Mutations in a minibinder against BamE

The site on outer membrane protein assembly factor BamE, from Alcaligenaceae, posed a problem of mixed chemistry. Its strands and loops placed hydrophobic side chains beside arginines and small polar residues, so a binder had to cover greasy surface without leaving buried charges or hydrogen-bonding groups unpaired.

Target sequence: MKSLWRASLVALTLMLAACYSTGNAYNSNTAWLEPGVTTVADARLGLGAAPVTVYPQPDGGSIQVWHSSRALVPDAIYMERDLWLEFGPDQVLRQILRRSTS

Starting binder, 91 residues: SNEAKKIKQLIKEAKEVVKVINKAIAKVKKEGGDSPKAQKLIKKLEHTREIIQELIDEEEIALENGYYDFDTKNIAKILQKVYDYLQKLLA

A model of the two together, with the target as the first chain:
Amino acid sequence: MKSLWRASLVALTLMLAACYSTGNAYNSNTAWLEPGVTTVADARLGLGAAPVTVYPQPDGGSIQVWHSSRALVPDAIYMERDLWLEFGPDQVLRQILRRSTS
Amino acid sequence: SNEAKKIKQLIKEAKEVVKVINKAIAKVKKEGGDSPKAQKLIKKLEHTREIIQELIDEEEIALENGYYDFDTKNIAKILQKVYDYLQKLLA
């Protein structure tokens, strides 16, 4: 197929949507997160979403934040979630800093 | 523990909300039939039910794995809001 401009347009649209993907749900089952085992790649794949924020740390590690906002009743009732994960410079999970629902 | 007891209560409340959603769906089907407005509302209620079922599953996993969410009060408030909305719909 000779639609390279369509593929490029779709890729650009997906990149723009990713930049605005606040409120996408990440996988609500987080029991598989294991300090000392789970990598950054594992977390991104298993949560099914990119973090909304990455804070580089002085030791070369990172703190990465996922956010989910789901409408239980559109325009009226929302469920907000945040997940804050700390990774070492080896890209391995050190701890879950925050797991909240509001 | 006290935290586990709070999560068990939350699961019970969430399951009650699911029962009320099922009643609301049945009422909308009975009163609205196949109309586009009724079908749209049913799909929204089914989506609400799906989200609350995911919450139930998550809290059951939390109990099984021994971790407890300190936000049980906030989740209870959200469930109460959904319950109140459903009661207005059923009135």
């Amino acid at each position: 197929m000779k639609s390279l401009w369509r593929a490029s347009l779709v890729a650009l649209t997906l990149m723009l949507a990713a930049c605005y993907s606040t409120g996408n749900a990440y996988n609500s089952n987080t029991a598989w997160l294991e300090p000392g085992v789970t990598t950054v790649a594992d977390a991104r794949l298993g949560l099914g979403a990119a973090p909304v924020t990455v804070y580089p740390q002085p030791d070369g590690g990172s703190i990465q934040v996922w956010h989910s906002s789901r409408a239980l009743v559109p325009d009226a009732i929302y469920m907000e979630r945040d997940l804050w994960l700390e990774f070492g410079p080896d890209q391995v999970l050190r701890q879950i800093l925050r797991r909240s629902t509001s | 523990s006290n935290e586990a007891k709070k999560i068990k209560q939350l699961i019970k409340e969430a399951k009650e909300v699911v029962k009320v959603i099922n009643k609301a769906i049945a009422k909308v089907k009975k009163e609205g039939g196949d109309s586009p407005k009724a079908q749209k509302l049913i799909k929204k209620l089914e989506h609400t039910r799906e989200i609350i079922q995911e919450l139930i599953d998550e809290e059951e996993i939390a109990l099984e794995n021994g971790y407890y969410d300190f936000d049980t009060k906030n989740i209870a408030k959200i469930l109460q809001k959904v319950y109140d909305y459903l009661q207005k719909l059923l009135a």

All structures and outcomes here came from computation, and no affinity was measured. The starting binder met the target with its second and third helices and the loop between them. Each mutant was made from the best design so far and compared with it, and a mutation was carried forward only where stated.

Mutant 1. Ile78Met was predicted to bind more tightly than the starting design. On helix 3, isoleucine had touched target Met79 and Ser102, and methionine kept both while also reaching Leu72 and Ile77. Its longer, flexible chain probably fitted this hydrophobic patch better. Elsewhere, binder Leu55 gained contact with target Met79, and binder Glu58 gained a hydrogen bond to target Thr101 as binder Asp71 lost one. The mutation was carried forward.

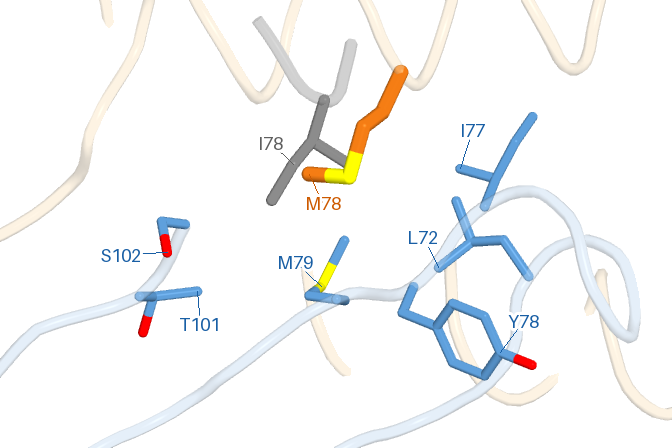
Ile78Met, with the old side chain in gray, the new one in orange, and target Leu72, Ile77, Met79 and Ser102 among the residues in blue. These views use one predicted model apiece and draw its polar contacts as dashes; the text goes by what most predictions agree on, which may be fewer bonds.

Mutant 2. The Leu55Ser binder lost much of its predicted affinity. Leucine on helix 2 had rested against target Met79, whereas the serine mutant could not be placed reliably on the target. A small hydroxyl side chain was presumably a poor replacement for that hydrophobic cover.

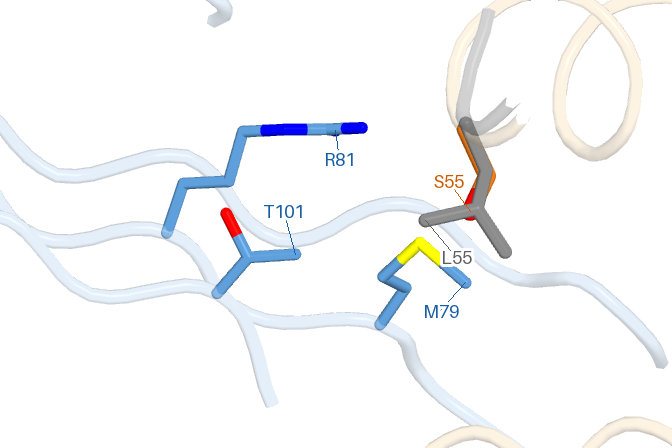
Leu55Ser laid onto the earlier design's pose, near target Met79, Arg81 and Thr101.

Mutant 3. Ile75Asn, placed in the best design so far, shifted modelled binding sharply for the worse. The helix 3 isoleucine had lain against target Thr101 and Ser102, and no dependable binding arrangement emerged with asparagine. Nonpolar bulk may have mattered here even beside polar residues.

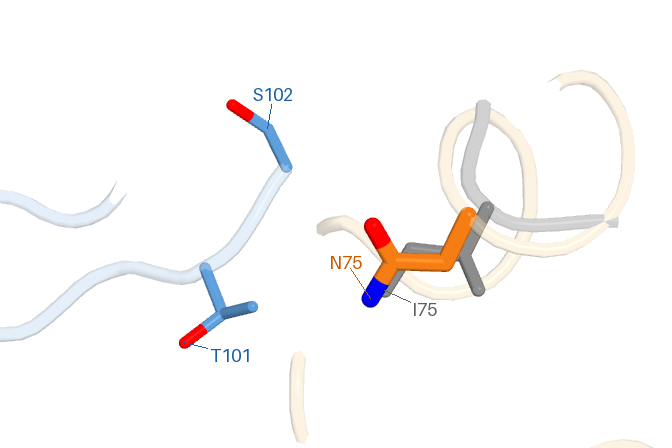
Ile75Asn laid onto the earlier design's pose, near target Thr101 and Ser102.

Mutant 4. Glu58Tyr was flagged for a large predicted loss of affinity. The helix 2 glutamate had formed a salt bridge with target Arg81 and a hydrogen bond to Thr101. Tyrosine still touched target Ser28 and Arg81 but made neither bond, suggesting that contact alone could not replace the carboxylate.

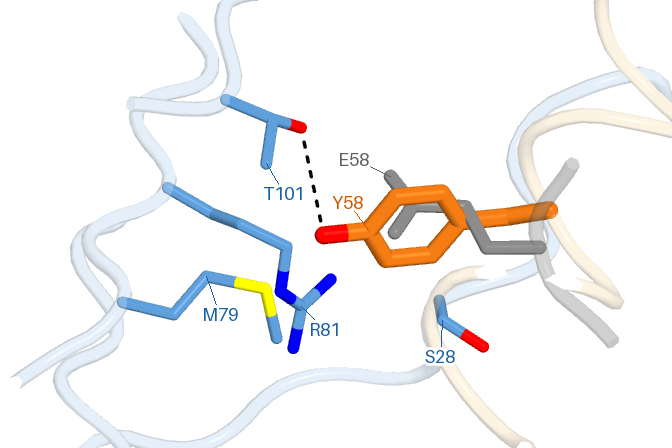
Glu58Tyr with target Ser28, Met79, Arg81 and Thr101.

Mutant 5. Glu54Ile was predicted to bind far more loosely than the best design so far. This helix 2 position exchanged a salt bridge with target Arg70 for contact with Tyr20. The binder shifted, and its Glu58 lost the hydrogen bond to target Thr101. Removing the arginine's charge partner probably contributed.

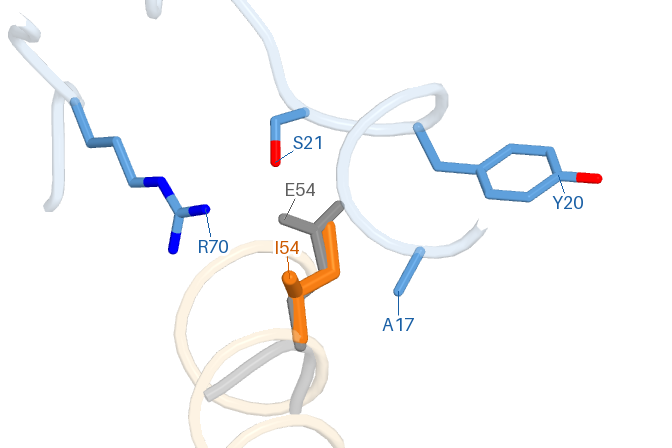
Glu54Ile with target Tyr20 and Arg70, the old binder laid onto the new pose.

Mutant 6. The Glu58Asn binder suffered a steep fall in computed affinity. Asparagine hydrogen-bonded to target Ser28, as did binder Glu54, but the links from position 58 to target Arg81 and Thr101 disappeared. As with tyrosine, a neutral side chain apparently could not do the work of the acid.

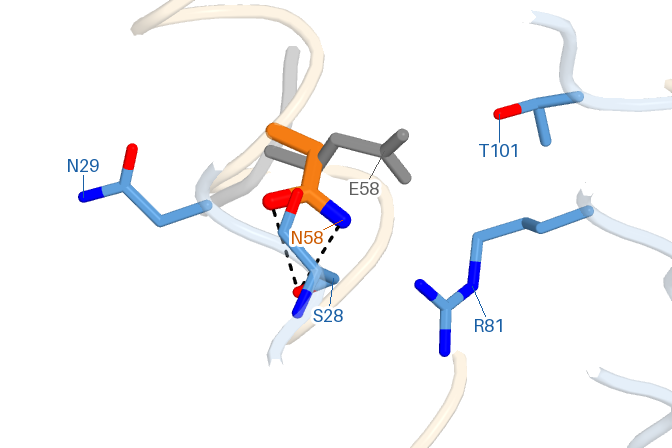
Glu58Asn with target Ser28, Asn29, Arg81 and Thr101.

Mutant 7. Ile51Thr, introduced into helix 2, made predicted binding much less favorable. Threonine kept isoleucine's contacts with target Arg70 and Leu72 but lost Ala71. The binder moved, separating its Leu55 from target Met79 and breaking the hydrogen bond from its Glu58 to target Thr101. Threonine seemed to give up nonpolar surface without adding a strong interaction of its own.

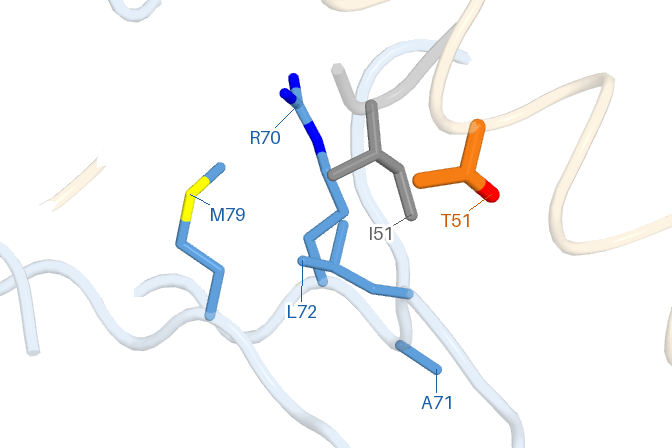
Ile51Thr with target Arg70, Ala71, Leu72 and Met79.

Mutant 8. Ile61His drew a flag for a large loss of modelled affinity. Both side chains touched target Asn29 from helix 2, and binder Val82 gained contact with target Ile77. The contacts did not explain the drop.

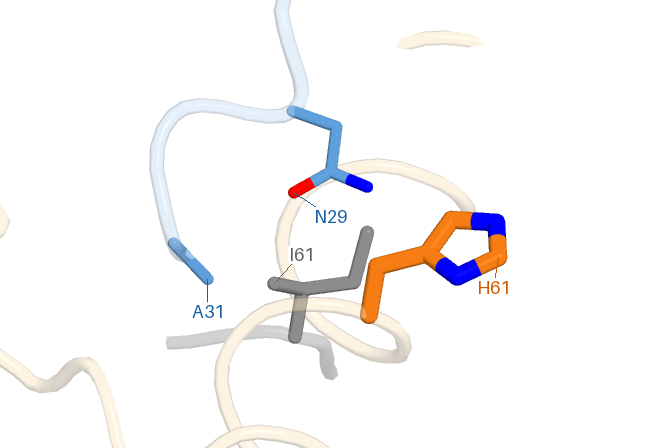
Ile61His with target Asn29 and Ala31.

Mutant 9. Leu55Glu was expected to bind far more weakly than the best design so far. Glutamate traded leucine's contact with target Met79 for a salt bridge to Arg81. The binder shifted, and its Glu58 lost packing against that arginine and the hydrogen bond to target Thr101. The new ion pair apparently could not repay the lost hydrophobic contact and the disturbance nearby.

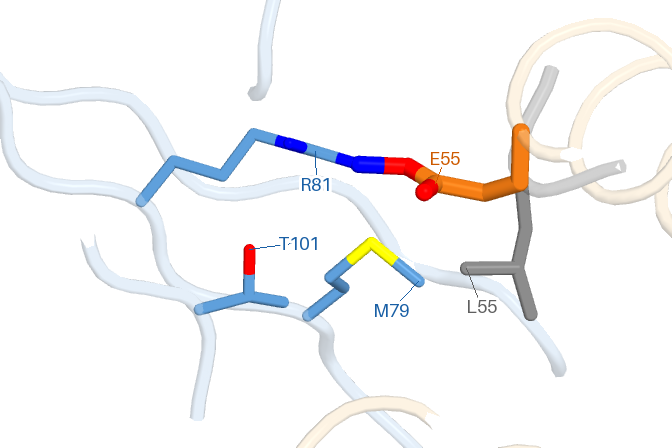
Leu55Glu with target Met79, Arg81 and Thr101.

Mutant 10. The Ile61Thr binder lost a great deal of predicted affinity. Where isoleucine had sat against target Asn29, threonine only grazed Asn29 and Ala31. A backbone hydrogen bond between binder Asp69 and target Thr101 also vanished, so the smaller residue may have loosened the seating of the nearby loop.

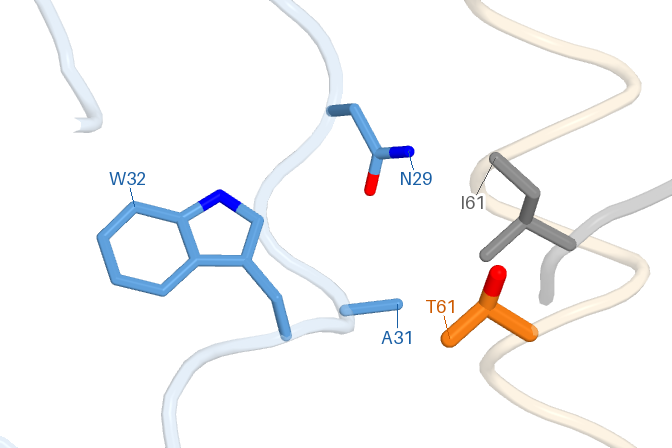
Ile61Thr with target Asn29, Ala31 and Trp32.

Mutant 11. Phe70Trp, placed in the binder's connecting loop, strongly weakened modelled binding. Phenylalanine had contacted target Thr101, while tryptophan lay against Arg81 and Arg99. Despite new contacts elsewhere, binder Leu55 left target Met79 and binder Glu58 lost its hydrogen bond to target Thr101. The larger ring may have crowded this region.

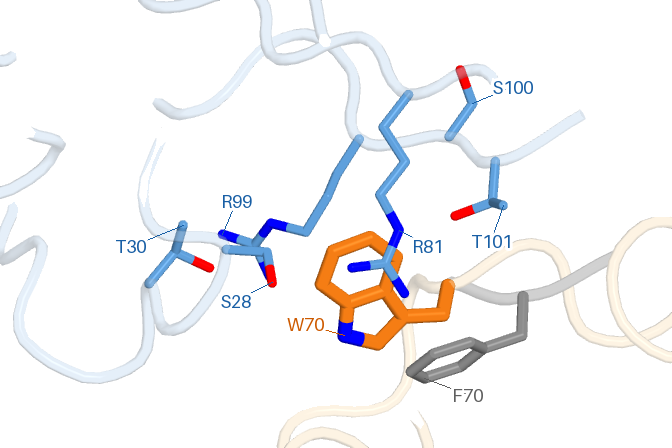
Phe70Trp with target Arg81, Arg99, Ser100 and Thr101.

Mutant 12. Val82Trp was flagged for a severe drop in computed affinity. The helix 3 valine had only brushed target Leu72, Val73 and Ile77. The mutant docked differently, with tryptophan against target Pro56, Gln57 and Pro58 and hydrogen-bonded to the Pro56 backbone. The original arrangement probably had no room for so large a ring.

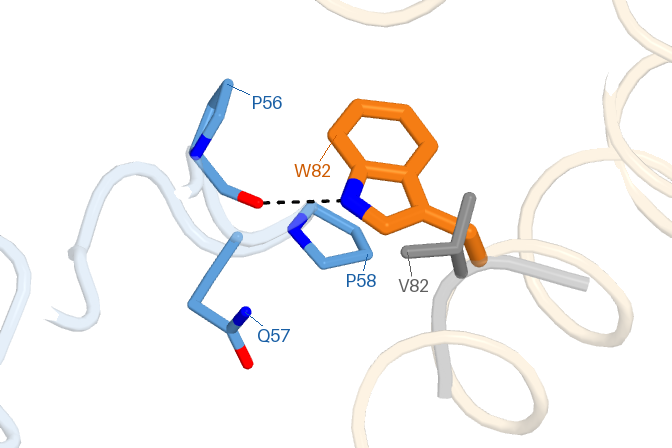
Val82Trp with target Pro56, Gln57 and Pro58, the old binder laid onto the new pose.

Mutant 13. His47Gln came out far looser in prediction than the best design so far. The helix 2 histidine had made only marginal contact with target Arg70 and Ala71, and glutamine made none that persisted. So small a change in contacts left the large loss unexplained.

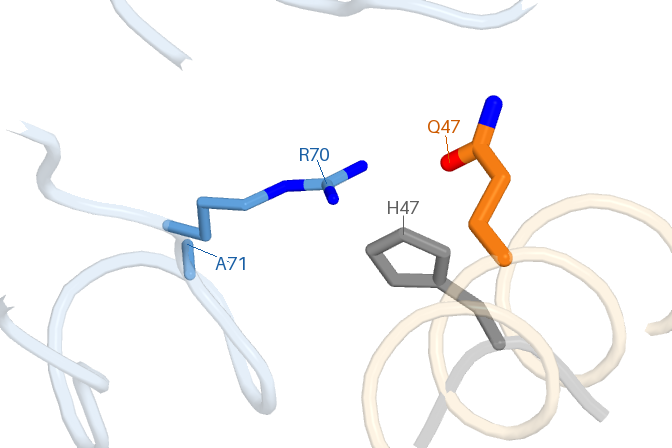
His47Gln with target Arg70 and Ala71.

Mutant 14. The Met78Leu binder lost predicted affinity. Leucine kept target Met79 and Ser102 but no longer reached Leu72 or Ile77, reproducing the contacts of the original isoleucine. Binder Glu58 also lost its hold on target Thr101. This supported the inference that methionine's unbranched reach mattered beyond hydrophobicity alone.

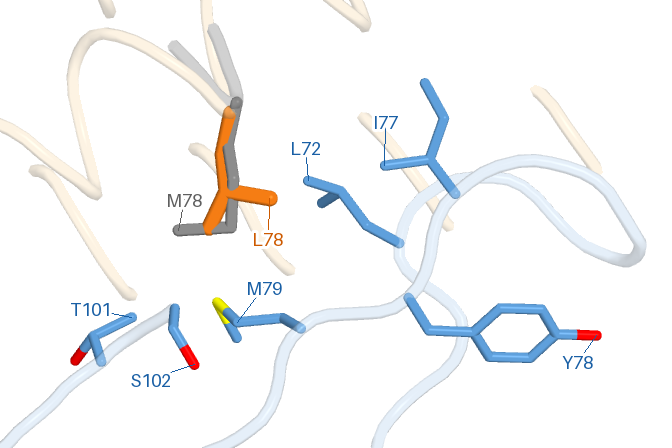
Met78Leu with target Leu72, Ile77, Met79 and Ser102, the old binder laid onto the new pose.

Mutant 15. Ile51Asp, placed in the best design so far, shifted predicted binding favorably. Aspartate kept contact with target Arg70 and Leu72 and formed a salt bridge to that arginine, while binder Glu54 lost its own. Binder Lys44 gained a salt bridge with target Asp75, and binder Thr48 moved its hydrogen bond from the backbone of target Leu72 to that of Val73. The charge probably supplied what neutral threonine could not. The mutation was carried forward alongside Ile78Met.

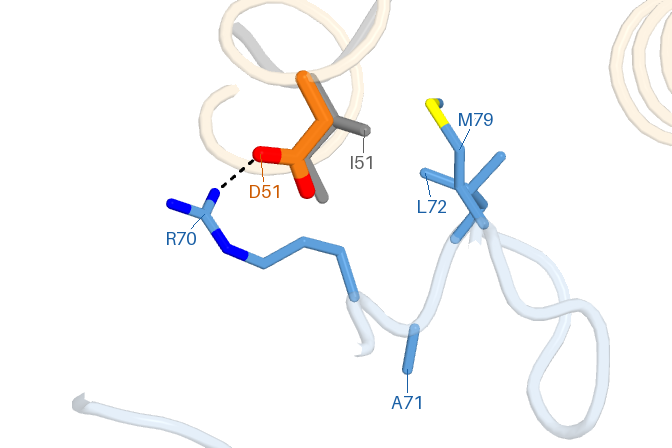
Ile51Asp with target Arg70, Ala71, Leu72 and Met79.

Mutant 16. Asp57Glu was flagged as making little difference to predicted affinity. Neither acid made lasting contact with the target from this helix 2 position, which likely explained the tolerance, although binder Asn65 lost contact with target Ala31. The mutation was not kept.

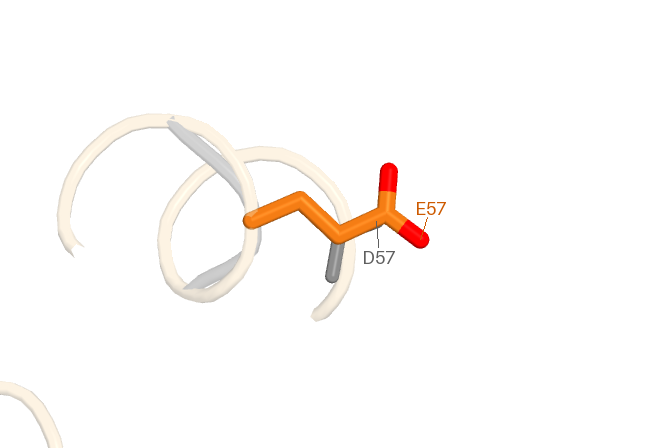
Asp57Glu, the old binder laid onto the new pose, with no target residue close enough to draw.

Mutant 17. Met78Phe was predicted to bind far less tightly than the best design so far. The ring kept target Ile77 and Met79 but exchanged Leu72 for target Tyr78. The salt bridge from binder Lys44 to target Asp75 and the hydrogen bond from binder Thr48 to target Val73 were lost. A rigid ring apparently fitted this patch less well than a flexible chain.

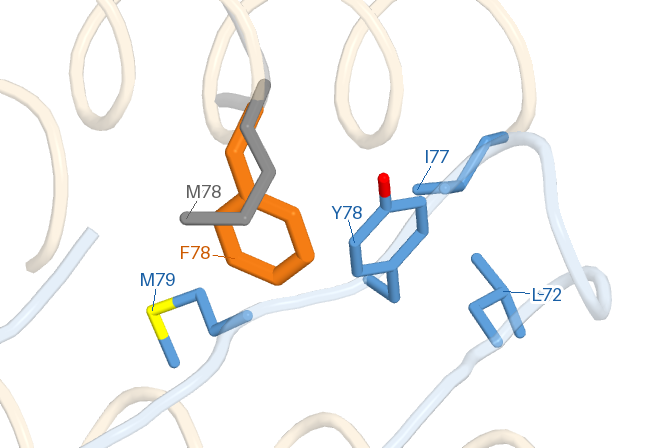
Met78Phe with target Leu72, Ile77, Tyr78 and Met79.

Mutant 18. The Ile61Ser binder lost computed affinity. Serine gave up isoleucine's contact with target Asn29 and scarcely reached Ala31. The binder's loop gained contacts with target Arg99 and Ser100, but its helix 2 lost packing against target Ser28, Ala31 and Thr101. Together with the histidine and threonine results, this suggested that isoleucine's nonpolar shape helped seat the helix.

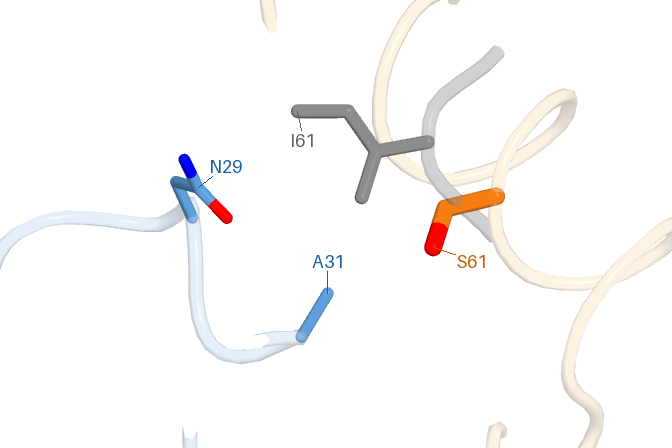
Ile61Ser with target Asn29 and Ala31.

Mutant 19. Phe70Lys, introduced into the connecting loop, made modelled binding much less favorable. Phenylalanine had leaned on target Thr101, and the lysine mutant yielded no trustworthy placement. Losing the ring's fit may have been responsible, perhaps compounded by a positive charge near the target's arginines.

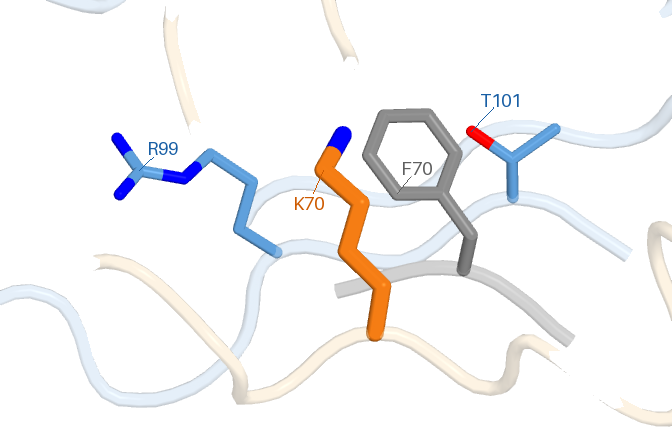
Phe70Lys with target Arg99 and Thr101.

The best design overall carried Ile51Asp and Ile78Met. It was predicted to bind far better than the starting design, and its interface was modelled with confidence.

Final sequence: SNEAKKIKQLIKEAKEVVKVINKAIAKVKKEGGDSPKAQKLIKKLEHTREDIQELIDEEEIALENGYYDFDTKNIAKMLQKVYDYLQKLLA

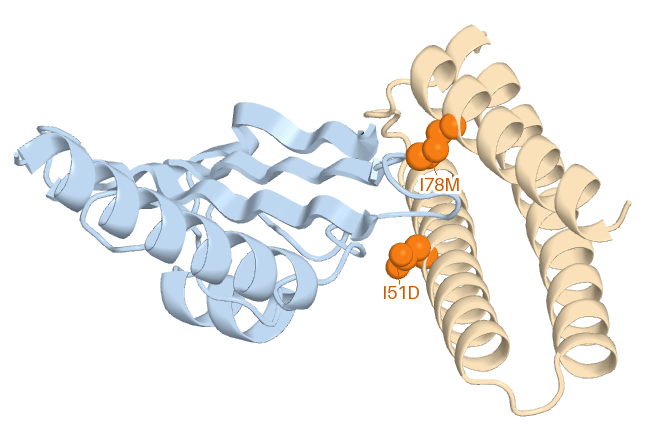
The whole final complex, with the target in pale blue, the binder in pale orange, and the Ile51Asp and Ile78Met side chains as orange spheres.

The predictions favored a binder that met the target's arginines with well-placed acids. Binder Asp51 paired with target Arg70, binder Glu58 with target Arg81, and binder Asp69 with target Arg99. Binder Glu58 also hydrogen-bonded to target Thr101, a link missing from many of the mutants predicted to be weaker. Binder Glu54 was preferred to isoleucine while it served target Arg70, and it ended up hydrogen-bonded to target Ser28. Binder Lys44, Thr48, Asp69 and Asp71 all made polar links but were never mutated, so their individual worth remained untested.

Around those charges, the predictions favored closely fitted nonpolar side chains. These were a flexible methionine at binder position 78 across target Leu72, Ile77 and Met79, leucine at 55 against target Met79, isoleucine at 61 beside target Asn29, and phenylalanine at 70 and isoleucine at 75 over target Thr101. They also favored keeping binder His47, for reasons the contacts did not reveal.

On the binder, the predictions disfavored neutral replacements for Glu58, polar residues at 55, 61 and 75, lysine at 70, branched chains at 78, and bulkier aromatic side chains at 70, 78 and 82. Trading a hydrophobic residue for an acid was favored at 51, where most of the old packing survived alongside the new salt bridge, and disfavored at 55, where that packing was lost.